Side-chain swaps in a nanobody designed against a ketosteroid isomerase-like protein

The target was a ketosteroid isomerase-like protein from Sphingobium boeckii.

Target sequence: MPRLGFSCDQSILWRHSMRDAKAQEISDGILQMYRSRDAGFLAKMAADDFVFWDNVSVVEKTVDTIMTEFNQHVGQFESLDATPVRFEPLSDGFLLQYVVQGFVERDESAKDQHVCLIVRLKEGRIARIDEYCDSGG

Starting nanobody, numbered sequentially along the chain: QVQLQESGGGLVQAGGSLRLSCAASGSTSSITAMGWYRQAPGKQRELVAVIRNGITNYADSVKGRFTISRDNAKNTVYLQMDSLRPEDTAVYYCNAVVYVMIRVDYWGQGTQVTVSS

A model of the two together, with the target as the first chain:
Amino acid sequence: MPRLGFSCDQSILWRHSMRDAKAQEISDGILQMYRSRDAGFLAKMAADDFVFWDNVSVVEKTVDTIMTEFNQHVGQFESLDATPVRFEPLSDGFLLQYVVQGFVERDESAKDQHVCLIVRLKEGRIARIDEYCDSGG
Amino acid sequence: QVQLQESGGGLVQAGGSLRLSCAASGSTSSITAMGWYRQAPGKQRELVAVIRNGITNYADSVKGRFTISRDNAKNTVYLQMDSLRPEDTAVYYCNAVVYVMIRVDYWGQGTQVTVSS
Repeated sequence: MPRLGFSCDQSILWRHSMRDAKAQEISDGILQMYRSRDAGFLAKMAADDFVFWDNVSVVEKTVDTIMTEFNQHVGQFESLDATPVRFEPLSDGFLLQYVVQGFVERDESAKDQHVCLIVRLKEGRIARIDEYCDSGG
Repeated sequence: QVQLQESGGGLVQAGGSLRLSCAASGSTSSITAMGWYRQAPGKQRELVAVIRNGITNYADSVKGRFTISRDNAKNTVYLQMDSLRPEDTAVYYCNAVVYVMIRVDYWGQGTQVTVSS
């Protein structure tokens, strides 16, 4: 924490830097869920009023629901990774664009799925994720 | 995991009809779409029909002849195939799509449809 006596401009920049650092940490954790095949990070970071929504299922989900569903189905992939494309801090959260790369040997296809998340944070916790993705066709 | 079981294939004469069924079991709450694909020997697997949230899409080659429908209570999808032609001969595969921050496809074992002239 910076000391008292910072100029107004320096105090504002320090608070923005700390907010952005937390947002970046949460962004990194989301990408890591694909690599570990475990969405438990969402449960750790969820605010009490957490909501997940995506443009494919169009159903609002609790953290327990999305974590359980993710963990039930990602075992199908022989390799699974997520590569960041763009991170933009926002006043109440962040925008994250990334590509998910998954391979299933039976299908012999390495399809890239492009994802954009709009994440709202509340007191350093995830209050809402809105996911927009290319459903692949 | 999702398991898919097709039924209803067989031999039929040109101009005839068949109805395929595919029942999904297992972790089905996350299924966002179901559909049918077909594959003739030596050819690529091709989309026949898909249903998502009541909205249907068909391959051009089957429009007006095939109808996909879904019974959500039974997690079962149907393909009504009318005015069958010899070129419809293929193994028909049921597909279910799950979306959980990534698309996952599940496939049935396939059912043979043979249309004789």

All structures and outcomes here came from computational prediction, and none was measured in an assay.

The M101Y/Y106H variant was predicted to bind far less tightly than the starting design. In the binder's CDR3, M101 had nestled among target M33, Y34, F52, I66 and F70, while Y106 had hydrogen-bonded to target H73 and rested against Q76. The variant could not be placed reliably. A rigid ring may fit poorly where flexible methionine lay, but either swap could have been responsible.

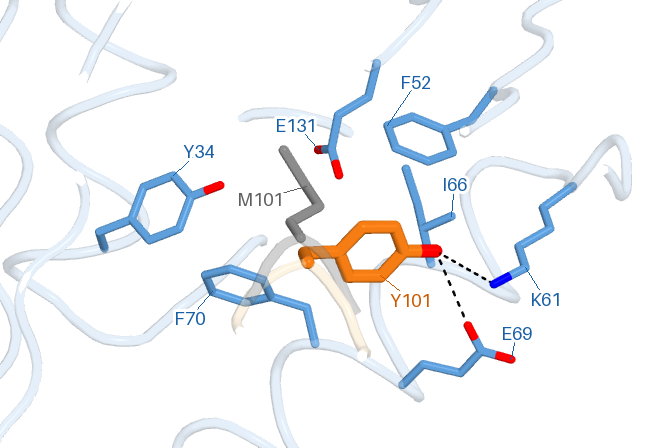
M101Y near target Y34, F52, I66 and F70, with the old side chain gray, the new one orange and target residues blue. Dashes in these pictures mark polar contacts in a single prediction; the description keeps to bonds found in a majority of the models.

S30G/I102F was neutral for predicted binding, so the starting design was kept. In CDR1, glycine gave up serine's hydrogen bond to target E69. In CDR3, I102 had touched target F77 and V100, and phenylalanine also reached Y34, F70, V74, L80 and Q113. Binder Y99, however, lost target D54 and E131, so gains and losses may have cancelled.

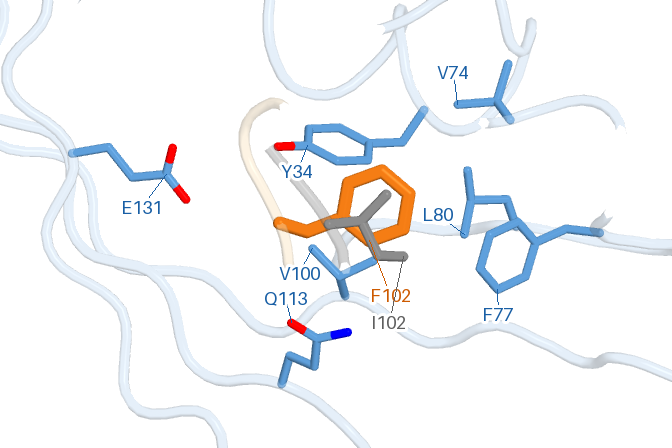
I102F with target Y34, V74, F77, L80 and V100.

S30H/R103T lowered predicted engagement of the target. Histidine lay against target E69 without serine's hydrogen bond. In CDR3, threonine kept the backbone bond to target Q113 and added a side-chain one, but lost arginine's bond to the S135 backbone. The cost could not be assigned to either swap.

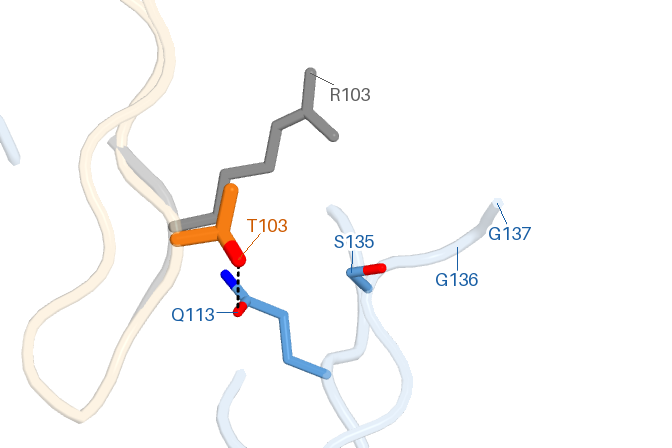
R103T with target Q113 and S135.

S30G/I102Y enhanced predicted affinity and became the best design so far. Glycine again only grazed target E69, and binder S27 gained contact with Q72. The tyrosine lay among target Y34, F70, H73, V74 and F77 and hydrogen-bonded to the backbone of F70 and V74. This variant differed from S30G/I102F by one hydroxyl, which probably helped by anchoring the ring to the target helix.

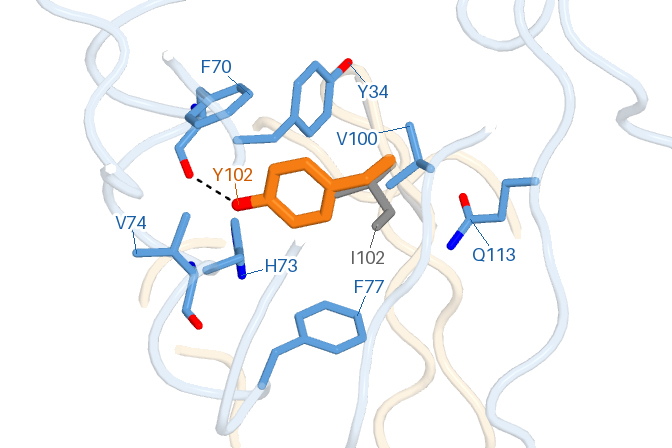
I102Y with target Y34, F70, H73, V74 and F77.

The V98T/Y99W variant was expected to bind less tightly than the best design so far. Both swaps lay in CDR3, where threonine preserved valine's contact with target H73. Tryptophan kept target V56 and C133 and reached D134 and S135, but lost tyrosine's contact with D54 and hydrogen bond to E131. The larger ring or the more polar residue at 98 may have fitted less well.

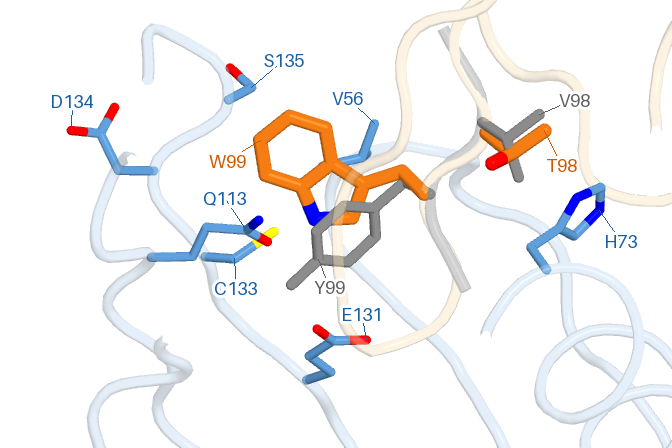
Y99W and V98T with target V56, H73, E131 and C133.

S29F/V98S was unfavorable for modelled binding. In CDR1, phenylalanine traded a hydrogen bond to target E69 for contact with E69, Q72 and H73, while S98 hydrogen-bonded to H73 where valine had leaned against it. Binder Y102 lost its bond to the target F70 backbone. Both polar replacements of V98 had accompanied losses, hinting at a nonpolar preference, though neither was tested alone.

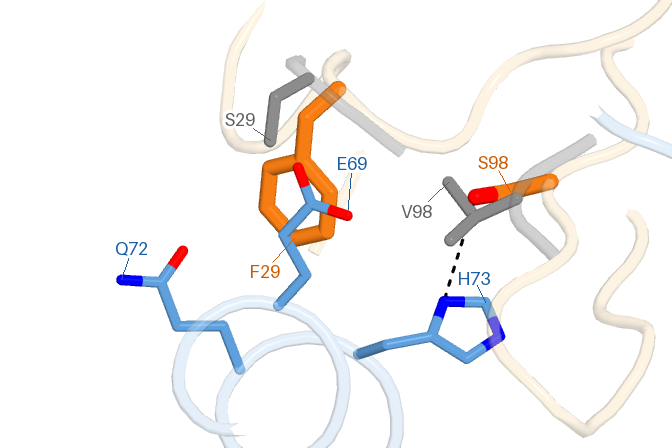
S29F and V98S with target E69, Q72 and H73.

For N53S/M101S, the computed outcome was a large loss, with no dependable placement on the target. N53, in CDR2, had only brushed target V56, S57 and V58, whereas M101 had filled the hydrophobic pocket of M33, F52, I66 and F70. Leaving that pocket to a small polar serine was the likelier cause.

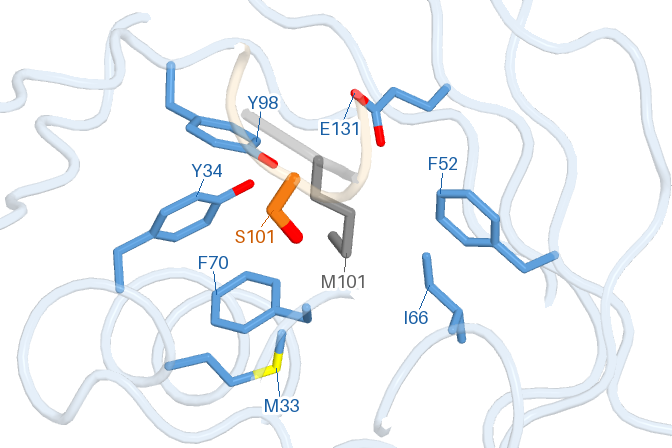
M101S, laid onto the earlier design's pose, with target M33, Y34, F52, I66 and F70.

Y99V/R103K left predicted affinity about the same and was not carried forward. Valine kept only target V56, giving up D54, E131 and C133. Lysine retained the backbone bond to target Q113 and touched S135. New contacts, including binder R52 with target V56 and the binder M101 backbone with target E131, may have compensated for the missing ring.

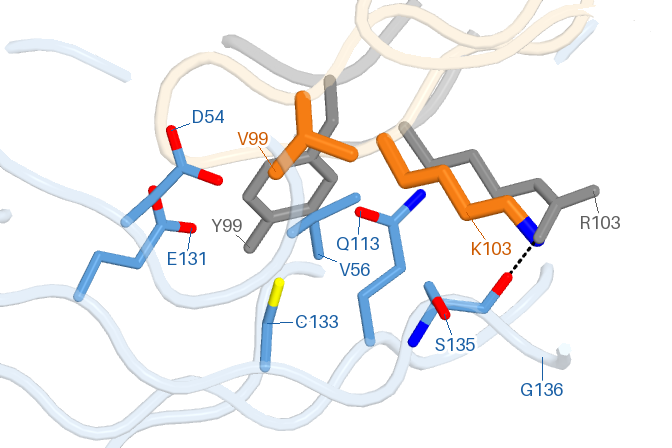
Y99V and R103K with target D54, V56, Q113, E131 and S135.

The S27R/N53P variant was predicted to bind less tightly. In CDR1, arginine kept serine's contact with target Q72 and gained a backbone bond to H73, while proline remained marginal beside V56 and S57. Binder Y99 lost target D54 and E131, but Y99V/R103K had tolerated that, so the contacts did not clearly explain the decline.

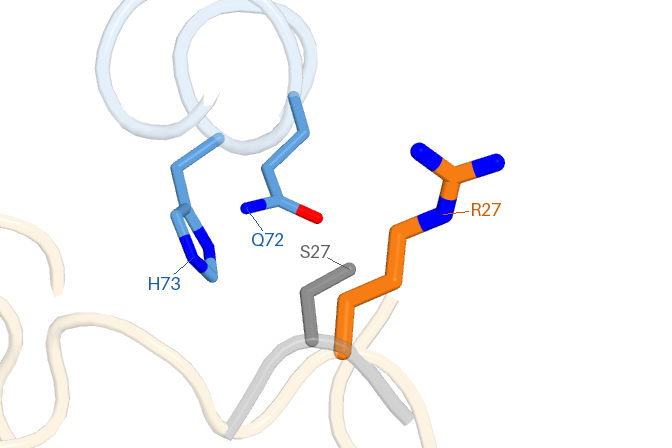
S27R with target Q72 and H73.

N53R/D105Q was favorable for predicted binding and became the best design so far. The longer arginine settled against target V58, which asparagine had only skimmed. Binder R52 gained a hydrogen bond to the target V56 backbone, and binder Y99 gained contact with Q113. CDR3 position 105 had no persistent target contact before or after. A firmer hold on the V56–V58 loop was a plausible explanation, though removing the negative charge at 105 could also have contributed.

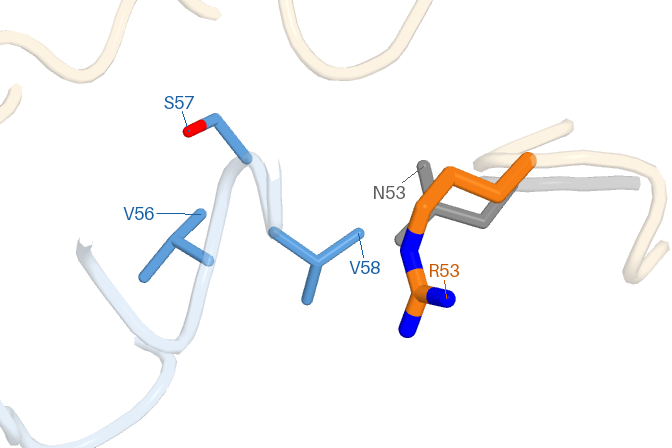
N53R with target V56, S57 and V58.

S27N/G30A improved modelled engagement and was carried forward as the best design so far. Asparagine preserved the contact with target Q72 and the backbone bond to H73 that serine was by then making. Alanine placed a methyl group against target E69, and binder V100 gained contact with I66. The methyl may have filled a gap or steadied CDR1, but the swaps were not separated.

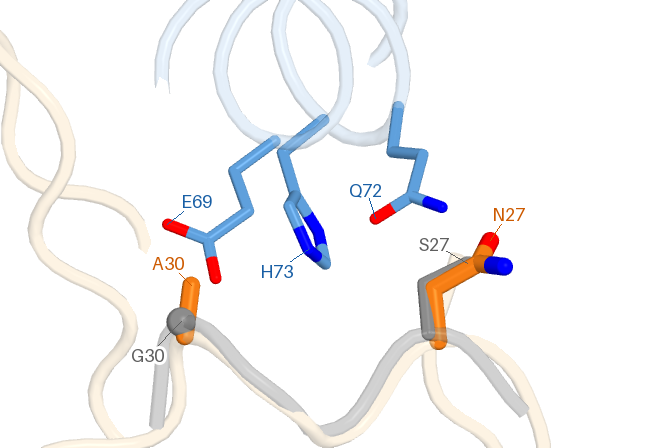
S27N and G30A with target E69, Q72 and H73.

R52I/V100I reduced predicted affinity. In CDR2, isoleucine could not replace arginine's hydrogen bond to the target V56 backbone and hardly reached that residue. In CDR3, I100 kept target I66, E69 and F70 and added H73, but neighboring binder M101 lost I66. The missing bond, crowding at the helix, or both may have been responsible.

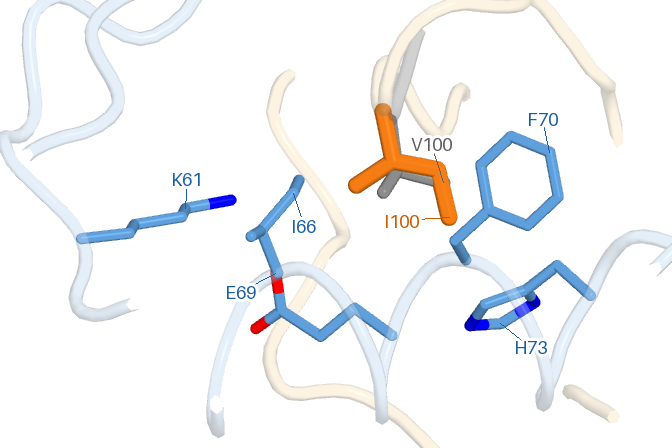
V100I with target I66, E69, F70 and H73.

The Y99I/R103K variant was computed to bind less tightly. Isoleucine touched target V56 and C133 but lost D54 and tyrosine's hydrogen bonds to Q113 and E131. Lysine kept the backbone bond to target Q113 and added a bond to the G136 backbone. The similar Y99V/R103K had been neutral in an earlier design where Y99 lacked the Q113 bond, so tyrosine may now have been worth more, or isoleucine may have fitted worse than valine.

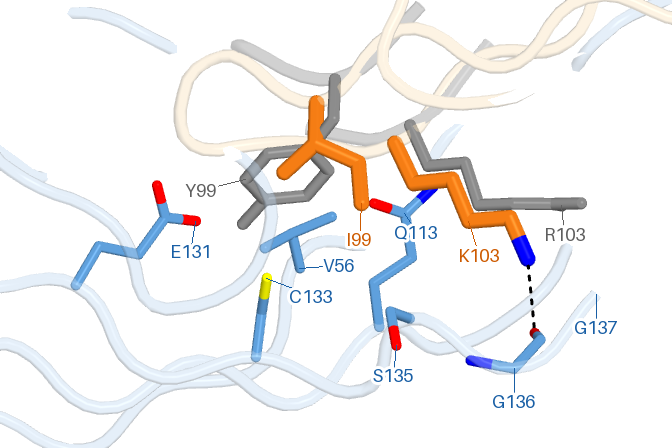
Y99I and R103K with target V56, Q113, E131, C133 and G136.

N27F/R103P was strongly unfavorable for predicted binding. Phenylalanine lost the contact with target Q72 and the backbone bond to H73, and binder S29 lost its bond to E69. Proline, which has no backbone NH, touched target Q113 without the backbone bond that arginine, lysine and threonine had all made. Disruption of either loop could have explained the drop.

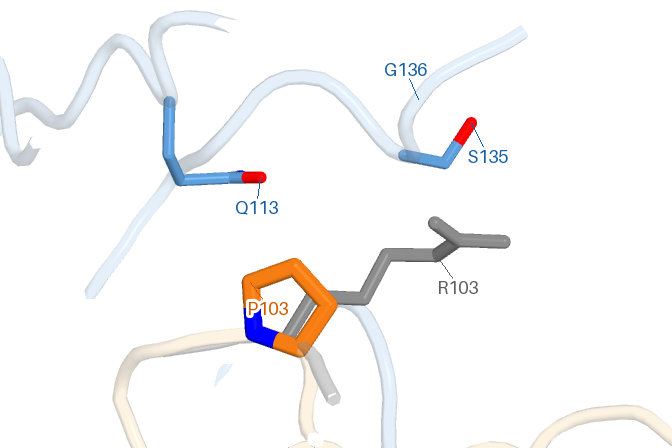
R103P with target Q113, S135 and G136.

N27D/Y102K brought a large loss in expected engagement. Aspartate kept asparagine's contacts and added a hydrogen bond to target Q72. Lysine lost tyrosine's bonds to the target F70 and V74 backbone and lay among V74, F77, L80 and V100. Losing the anchored ring and putting a charge in this hydrophobic site was probably the main cost.

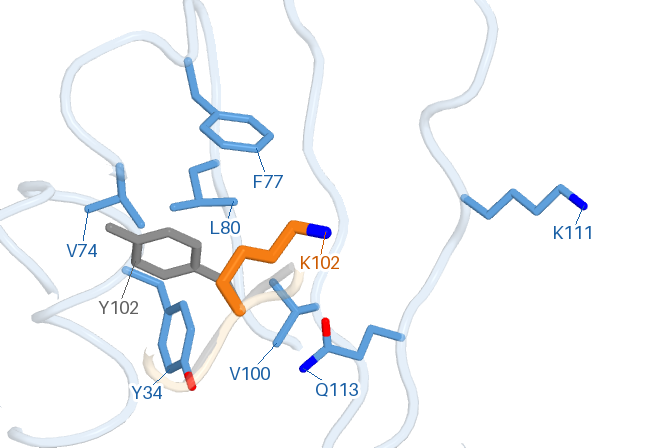
Y102K with target Y34, V74, F77, L80 and V100.

A30G/V100N sharply reduced predicted affinity. Glycine exchanged the methyl contact with target E69 for a backbone hydrogen bond. Asparagine bonded to the target E69 backbone and still touched F70, but lost I66. Since earlier designs had accommodated G30, a polar amide on this hydrophobic helix face was the likelier problem.

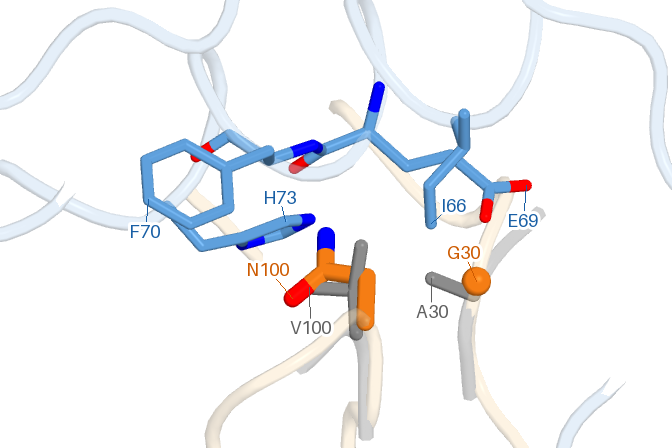
V100N and A30G with target I66, E69, F70 and H73.

The best design overall carried S27N/S30A/N53R/I102Y/D105Q relative to the start. It was predicted to bind far better, with a confidently modelled interface.

Final nanobody: QVQLQESGGGLVQAGGSLRLSCAASGNTSAITAMGWYRQAPGKQRELVAVIRRGITNYADSVKGRFTISRDNAKNTVYLQMDSLRPEDTAVYYCNAVVYVMYRVQYWGQGTQVTVSS

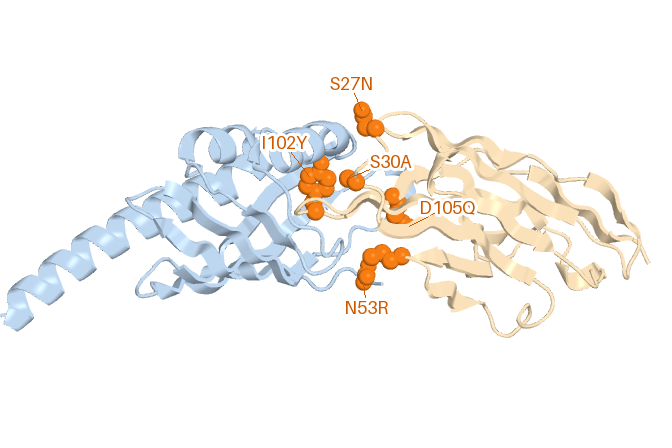
The final complex, with the target pale blue, the binder pale orange and side chains that differ from the start as orange spheres.

The predictions favored a hydrophobic CDR3 core: a compact valine at binder position 100 against target I66 and F70, a flexible methionine at 101 in the M33/F52/I66/F70 pocket, and a tyrosine at 102 bonded to the helix backbone. Beside it, they favored tyrosine at binder 99 facing target Q113 and E131, though valine was once tolerated, and a backbone at 103 free to bond with Q113. At the edges, the preferred binder had small N27, S29 and A30 along target E69, Q72 and H73, V98 and Y106 against H73, and arginines at 52 and 53 on the V56–V58 loop.

The largest predicted losses accompanied tyrosine or serine at binder 101, asparagine at 100, lysine at 102 and proline at 103, making these the first substitutions to avoid. Bulky CDR1 residues also appeared only in poorer variants. Because swaps came in pairs, most of these preferences remained inferences, with the Y102 hydroxyl the most cleanly isolated gain.